# Substitutions in a minibinder against an LprI-like domain

A glutamate lay about one helical turn from a pair of leucines, placing a negative charge at the edge of a hydrophobic patch. This site belonged to the target, a lysozyme inhibitor LprI-like N-terminal domain-containing protein from Alphaproteobacteria. All structures and binding effects described here were computed, and none was measured in an experiment.

Target sequence: MIFGKKNTMRMLTGILFAALLPAAAAAQDQESACRDAQTQLELNECSARAYQSADGALNDAYKAAMAVVKDWSSDSQDKLRDAQRLWIAYRDKACEIHVYPQSGSITPLLVNECLLKITRDRTTDLESLAQGLGN

Starting minibinder, 73 residues: MTEEEFVEKVRRIAEDMIRNGEIKEFDPDPSVYLSDPRLRALLREADDPESYLKAIILIWDIMKEEVEKAKRR

This is the structural model for those sequences.
Amino acid sequence: MIFGKKNTMRMLTGILFAALLPAAAAAQDQESACRDAQTQLELNECSARAYQSADGALNDAYKAAMAVVKDWSSDSQDKLRDAQRLWIAYRDKACEIHVYPQSGSITPLLVNECLLKITRDRTTDLESLAQGLGN
Amino acid sequence: MTEEEFVEKVRRIAEDMIRNGEIKEFDPDPSVYLSDPRLRALLREADDPESYLKAIILIWDIMKEEVEKAKRR
Repeated sequence: MIFGKKNTMRMLTGILFAALLPAAAAAQDQESACRDAQTQLELNECSARAYQSADGALNDAYKAAMAVVKDWSSDSQDKLRDAQRLWIAYRDKACEIHVYPQSGSITPLLVNECLLKITRDRTTDLESLAQGLGN
Repeated sequence: MTEEEFVEKVRRIAEDMIRNGEIKEFDPDPSVYLSDPRLRALLREADDPESYLKAIILIWDIMKEEVEKAKRR
């Protein structure tokens, strides 16, 4: 369930001035949860939810890219699927190293920040592929 | 704000906390530092969730560094 009531209602008019909104406003529910976190448990839960949201965006980007590459060649979707499976295996191992020199209560935050970064980087790559933006 | 500006502001707050006796030993629980109004105000300036989590990790690292430096004095 999504309570984006901040848009109000629309009231009025915030529209007019949408130019004021930063690009990150769309992720405001996730940002608000992290900005309000005050305990170790809340920080760990917030970072886990942020990663789960990033994973959802990745899956959406992958589906969009698969739809686009379908028309490129008879094996384009197979190549992208294979690349994505390898990337998932990389992701699942890539952040384990952060448990070592700093193990302790901050370790879940380090691991989740690592996962967020590589997941968002891959999402950007897949979105670019889906949109054909080669710049 | 740039990461460099953020780091410098955190370092100054850490130095003040140590000088005022607010902290004598490093606490590995990051929520201890998040209870400080000065550090919380800096965190509100984070631009997005990824930057917020990175900022918390930077605060943790800087607090560890500054407490260790004070002990070596």

The binder's fourth helix supplied much of the starting interface, assisted by its second helix and the preceding loop. Each trial was built on and compared with the best design so far, called the reference. All substitutions were in the binder.

## Trial 1: D29Y, D48K, I57Y

Binder loop residues D29 and D48 respectively lay against target Q40 and grazed target R35, while I57, in helix 4, covered target L109, L110 and E113. The variant scored below the reference and could not be placed reliably. Tyrosine may have fitted the leucine patch less well than isoleucine, although its effect was not isolated.

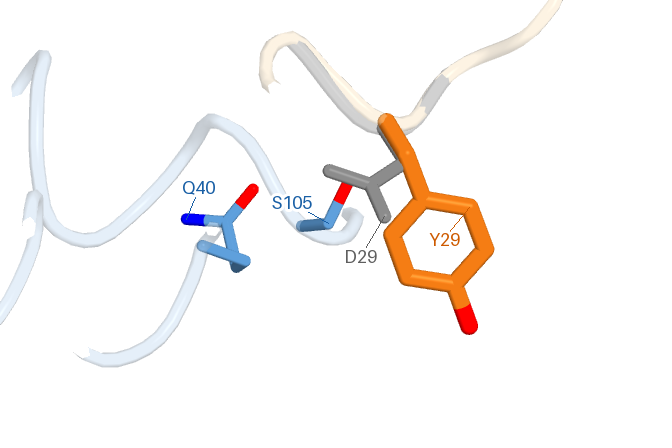
D29Y overlaid on the reference pose near target Q40 and S105, with the old side chain gray, the new one orange and target residues blue. These views use one predicted model apiece and draw its polar contacts as dashes; only those that persist from model to model count as bonds in the text.

## Trial 2: D29E, L34Y, Y52E

Binder D29 touched target Q40, and L34, in helix 2, touched target L43. From helix 4, Y52 rested on target C34 and R35 and hydrogen-bonded to the C34 backbone. The modelled interface deteriorated, leaving the pose uncertain. Glutamate probably could not replace the broad surface of the aromatic ring.

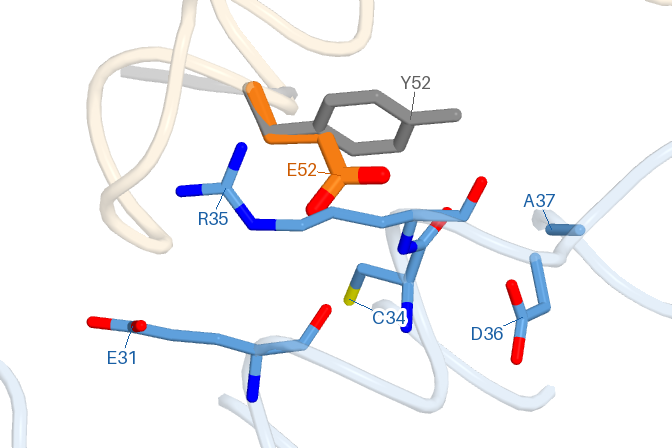
Y52E overlaid on the reference pose near target C34 and R35.

## Trial 3: L34F, R40V, A46G

Binder L34 met target L43, whereas R40 in helix 3 and A46 in the next loop only brushed target Q38 and R35, respectively. This variant was expected to be a weaker binder. No dependable pose emerged, so crowding by phenylalanine and loosening of the loop by glycine remained conjectures.

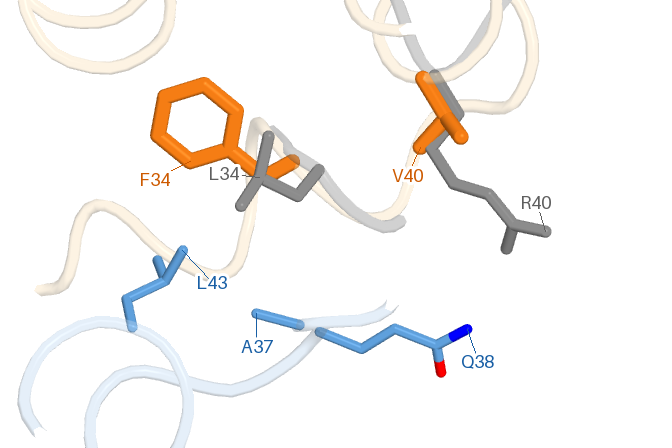
L34F and R40V overlaid on the reference pose near target Q38 and L43.

## Trial 4: P30S, L43W, P49H

Binder P30, in helix 2, sat against target Q40 and L43. The binder's own L43 grazed target R35, and P49, in helix 4, touched target E31. The combination scored below the reference. Its placement was unresolved, but the bulkier tryptophan and histidine may have been hard to accommodate.

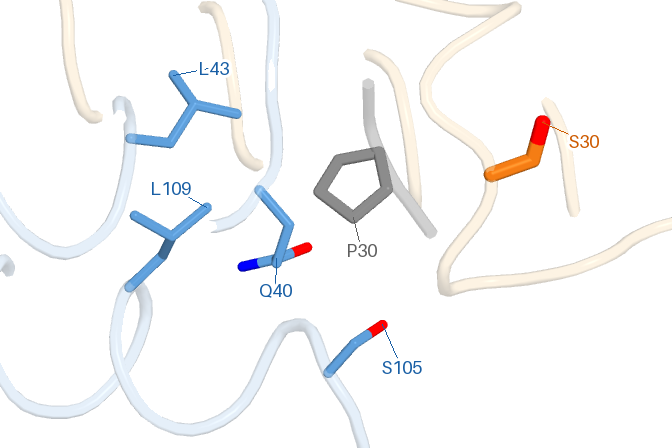
P30S overlaid on the reference pose near target Q40 and L43.

## Trial 5: S31T, D48Y, W60I

Binder S31 contacted target T39, D48 skimmed target R35, and W60, in helix 4, lay on target I106. Weaker binding was predicted, with no trustworthy pose. Isoleucine, though hydrophobic, perhaps lacked the reach of tryptophan.

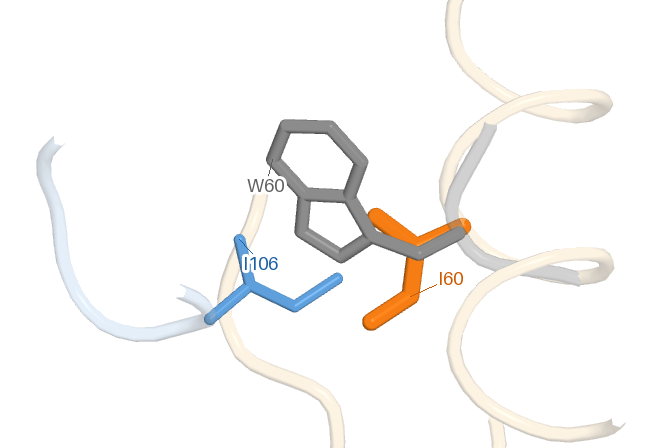
W60I overlaid on the reference pose near target I106.

## Trial 6: D29H, R40S, I57W

Binder D29 rested on target Q40, R40 brushed target Q38, and I57 covered target L109, L110 and E113. The modelled interface deteriorated, and new contacts could not be assigned. An aromatic residue at 57 had again accompanied a loss, suggesting limited room, but D29 had also changed both times.

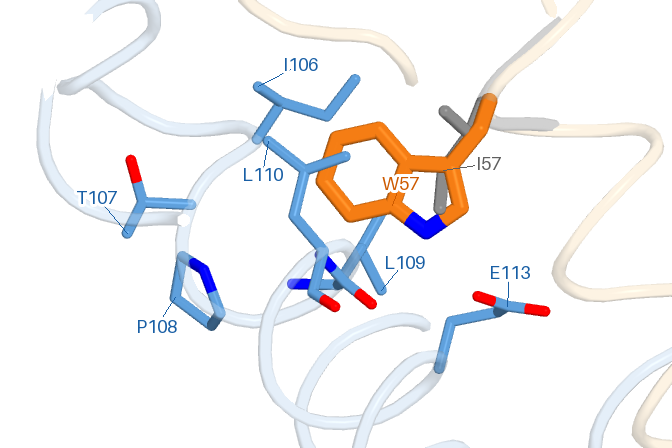
I57W overlaid on the reference pose near target L109, L110 and E113.

## Trial 7: P49V, L53A, K54E

Along binder helix 4, P49, L53 and K54 touched target E31, S47 and E113, respectively. The variant scored below the reference and had no reliable placement. Alanine removed packing surface and glutamate presumably faced a like charge in target E113, either of which could have contributed.

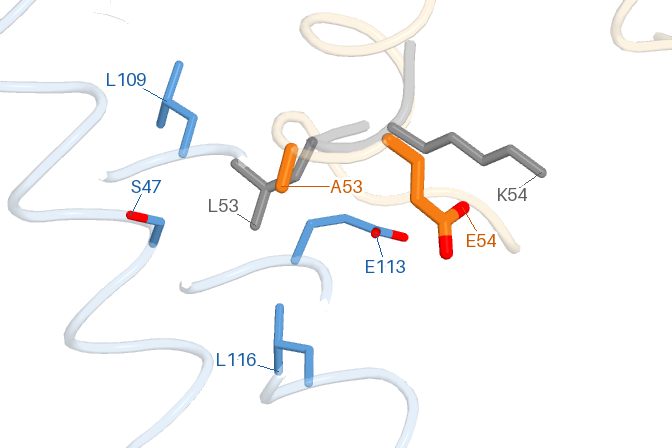
L53A and K54E overlaid on the reference pose near target S47 and E113.

## Trial 8: E3D, P28S, P49V

Binder E3, in helix 1, had no persistent partner. The backbone of loop residue P28 hydrogen-bonded to target S105, and P49 touched target E31. The modelled interface improved greatly, and this design became the reference.

Binder V49 now reached target C34 and R35 as well as E31, while S28 kept the backbone bond. D3 lay against target M1 and I2 and hydrogen-bonded to the backbone of target I2 and F3. Both valine's wider packing and aspartate's hold on the target's N-terminus plausibly helped, though neither was tested alone.

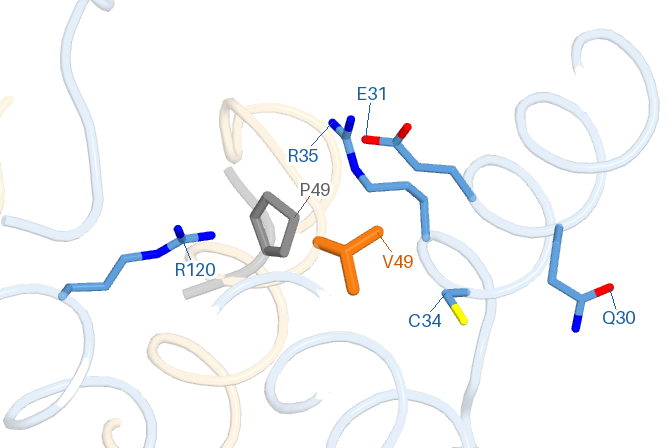
P49V beside target E31, C34 and R35.

## Trial 9: Y52L, I56R, W60H

Binder Y52 lay on target R35 and A37, bonding to the A37 backbone, while I56 met target L43 and W60 met target I106. The result was expected to be a much weaker binder, and its pose was undetermined. Likely costs included losing the tyrosine hydroxyl and presenting polar groups to hydrophobic partners.

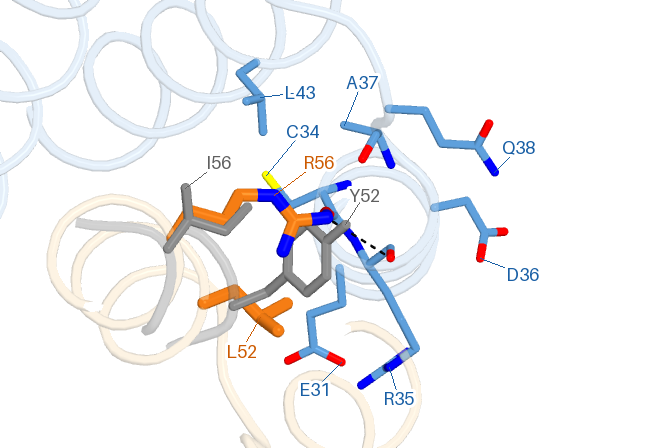
Y52L and I56R with target R35, A37 and L43.

## Trial 10: E15R, P30A, L34I

Binder E15, in helix 1, made no lasting contact; P30 now touched target I106, and L34 touched target Q38 and L43. The variant scored above the reference and replaced it.

The backbone of binder A30 hydrogen-bonded to target Q40, possibly because alanine has the amide hydrogen that proline lacks. I34 stayed on target L43, and R15 found no partner. Elsewhere, binder L53 gained target C46 and W60 gained target L110, although S28 lost its bond to target S105.

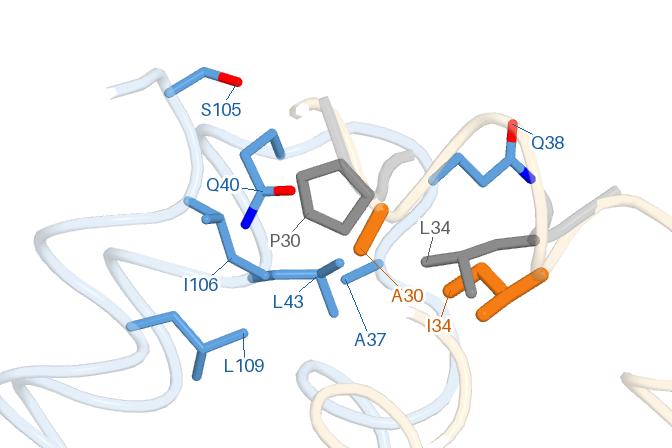
P30A and L34I near target Q40, L43 and I106.

## Trial 11: M1L, L42V, L53M

Binder M1 rested on target F3, which binder L42 also grazed, and L53 sat among target C46, S47 and L109. The modelled interface deteriorated sharply.

Neither L1 nor V42 held a target contact, and binder D3 lost its bond to the target F3 backbone. M53 exchanged target C46 for E113 and L116, while W60 left target L110. A looser hold on the N-terminus or disturbed packing along helix 4 could have been responsible.

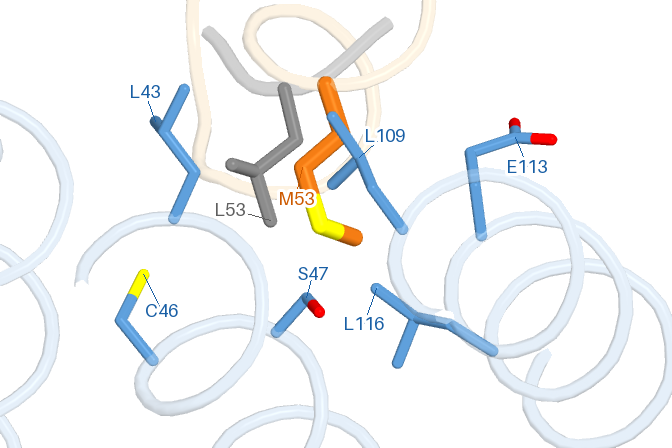
L53M among target C46, S47, L109, E113 and L116.

## Trial 12: S28Y, E45I, E50L

Binder S28 lightly touched target Q40 and G104 to I106, and E45, in helix 3, brushed target F3. E50, in helix 4, formed a salt bridge with target R120 but lay near the like-charged target E113. The variant scored far below the reference, without a dependable pose. Losing the salt bridge may have outweighed any relief from repulsion, and tyrosine may have crowded the loop.

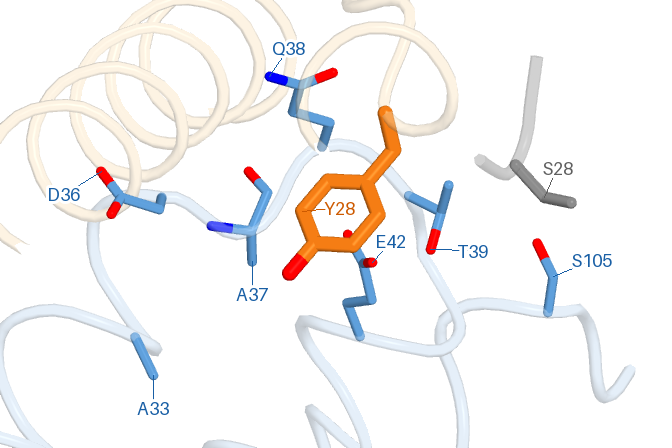
S28Y overlaid on the reference pose, with target Q38, T39 and S105.

## Trial 13: R19E, D27T, L58D

Binder R19, in helix 1, and loop residue D27 had no stable target contacts, while L58, in helix 4, touched target I2. This design was expected to be a stronger binder and was carried forward as the reference.

None of the new side chains engaged the target steadily. Binder E50 gained contact with target K117, but D3 lost its packing on target I2 and its bond to target F3. These contacts did not readily explain the gain.

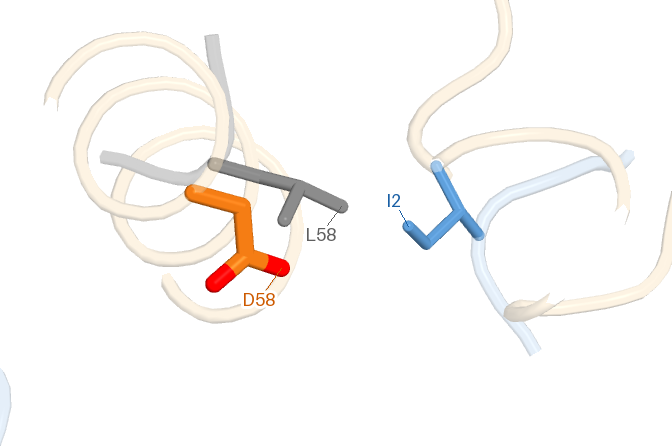
L58D near target I2.

## Trial 14: D3E, S28P, A30P

Binder D3 now only grazed target M1 and I2. S28 lay against target G104 and hydrogen-bonded to the backbone and side chain of target S105, while the A30 backbone bonded to target Q40. With the starting residues restored, the modelled interface deteriorated markedly.

Binder E3 had no steady partner, and the prolines met target I106, P28 only faintly. Proline offers neither a hydroxyl nor an amide hydrogen, so the lost hydrogen bonds were a likely cause.

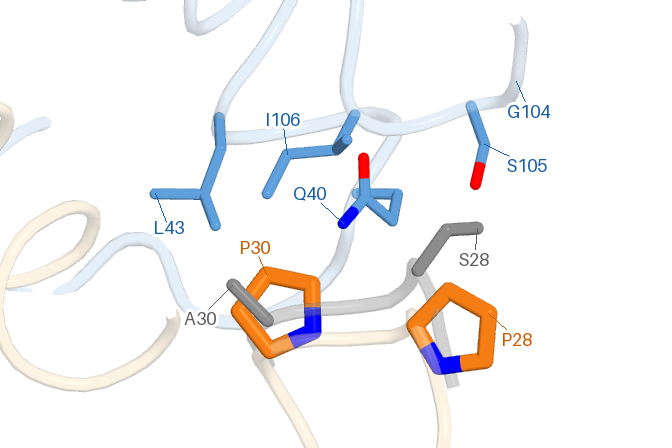
S28P and A30P near target Q40, S105 and I106.

## Trial 15: A46V, L53F, K54Y

The binder A46 backbone bonded to target R35, L53 contacted target C34, S47 and L109, and K54 skimmed target E113. The variant scored below the reference.

Nevertheless, V46 kept its bond and added target I2 and F3, F53 added target C46, E113 and L116, and Y54 lay on target M1, I2 and E113. The broader contacts left the loss unexplained, although the extra bulk may have strained the fit.

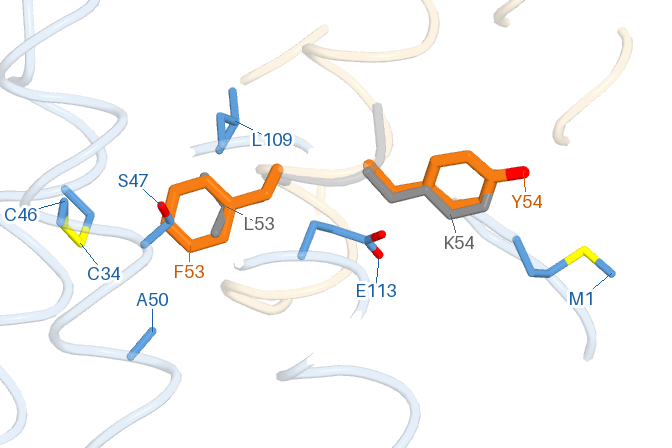
L53F and K54Y among target M1, C34, S47, L109 and E113.

## Trial 16: V49K, Y52V, K54H

Binder V49 touched target C34 and A50 and bonded through its backbone to target E31. Y52 covered target C34 and R35, and K54 grazed target E113. Much weaker binding was predicted.

The binder shifted: K49 had no steady contact, V52 moved onto target E31 and R35, and A46 lost its bond to target R35. H54 hydrogen-bonded to target E113, but this apparently could not offset the lost packing around target C34.

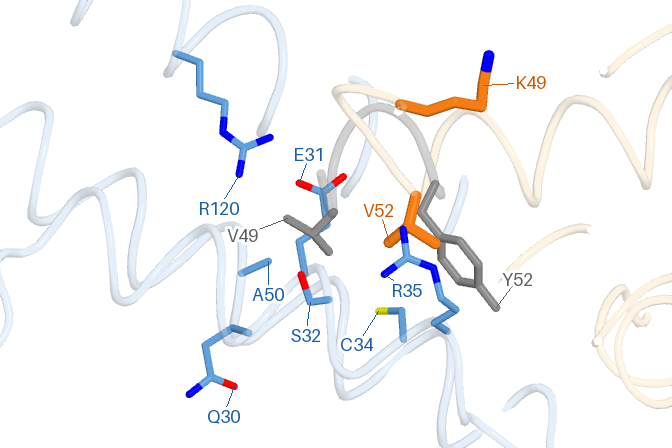
Y52V and V49K near target E31, C34, R35 and A50.

## Trial 17: D29N, E45D, I57K

Binder D29 brushed target Q40 and S105, E45 rested on target F3, and I57 covered target L109, L110 and E113. The variant scored far below the reference and could not be positioned with confidence. Burying lysine against the leucines probably cost more than the nearby glutamate could repay, though the other substitutions may have contributed.

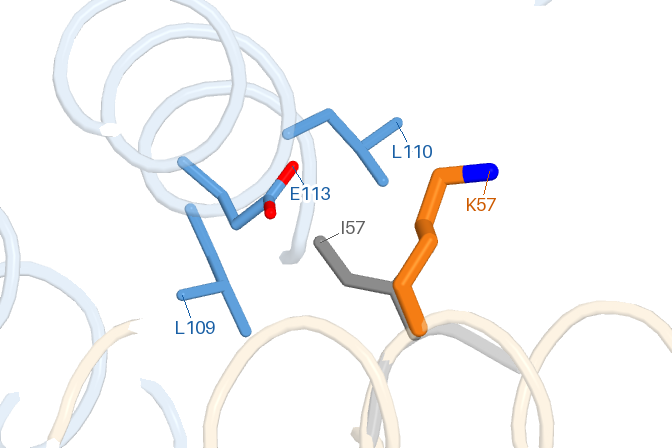
I57K overlaid on the reference pose near target L109, L110 and E113.

## The design carrying E3D, E15R, R19E, D27T, P28S, P30A, L34I, P49V and L58D

The best design came from trial 13 and retained the substitutions of trials 8 and 10. It scored far above the starting design, and its interface was predicted with confidence.

Final sequence: MTDEEFVEKVRRIARDMIENGEIKEFTSDASVYISDPRLRALLREADDVESYLKAIIDIWDIMKEEVEKAKRR

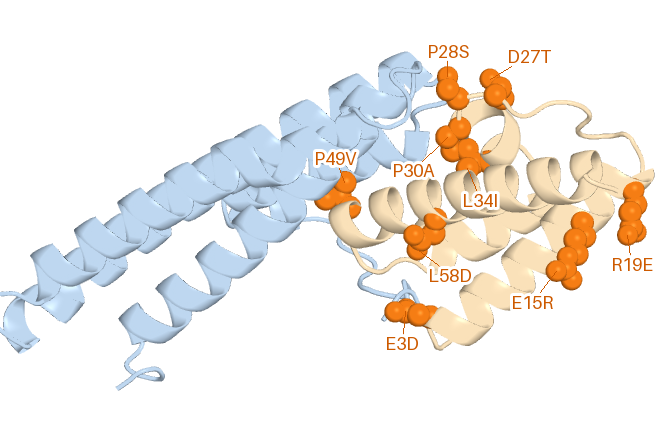
The final complex, with the target pale blue, the binder pale orange and side chains that differ from the start as orange spheres.

Because substitutions came in groups, the preferences of single positions were inferences. The predictions favored a hydrophobic face on binder helix 4: valine at 49 and tyrosine at 52 around target C34, leucine at 53 against target S47 and L109, isoleucine at 57 on target L109 and L110, and tryptophan at 60 on target I106. Around this face, the favored design used acidic residues at 48 and 50 to pair with target R120, serine at 28 to bond to target S105, and alanines at 30 and 46 whose backbones bonded to target Q40 and R35.

The predictions disfavored combinations that restored prolines at binder positions 28 and 30, put charge at 49, 52, 56 or 57, shrank 52, 53 or 60, or replaced the branched side chains at 53 and 57 with longer or aromatic ones.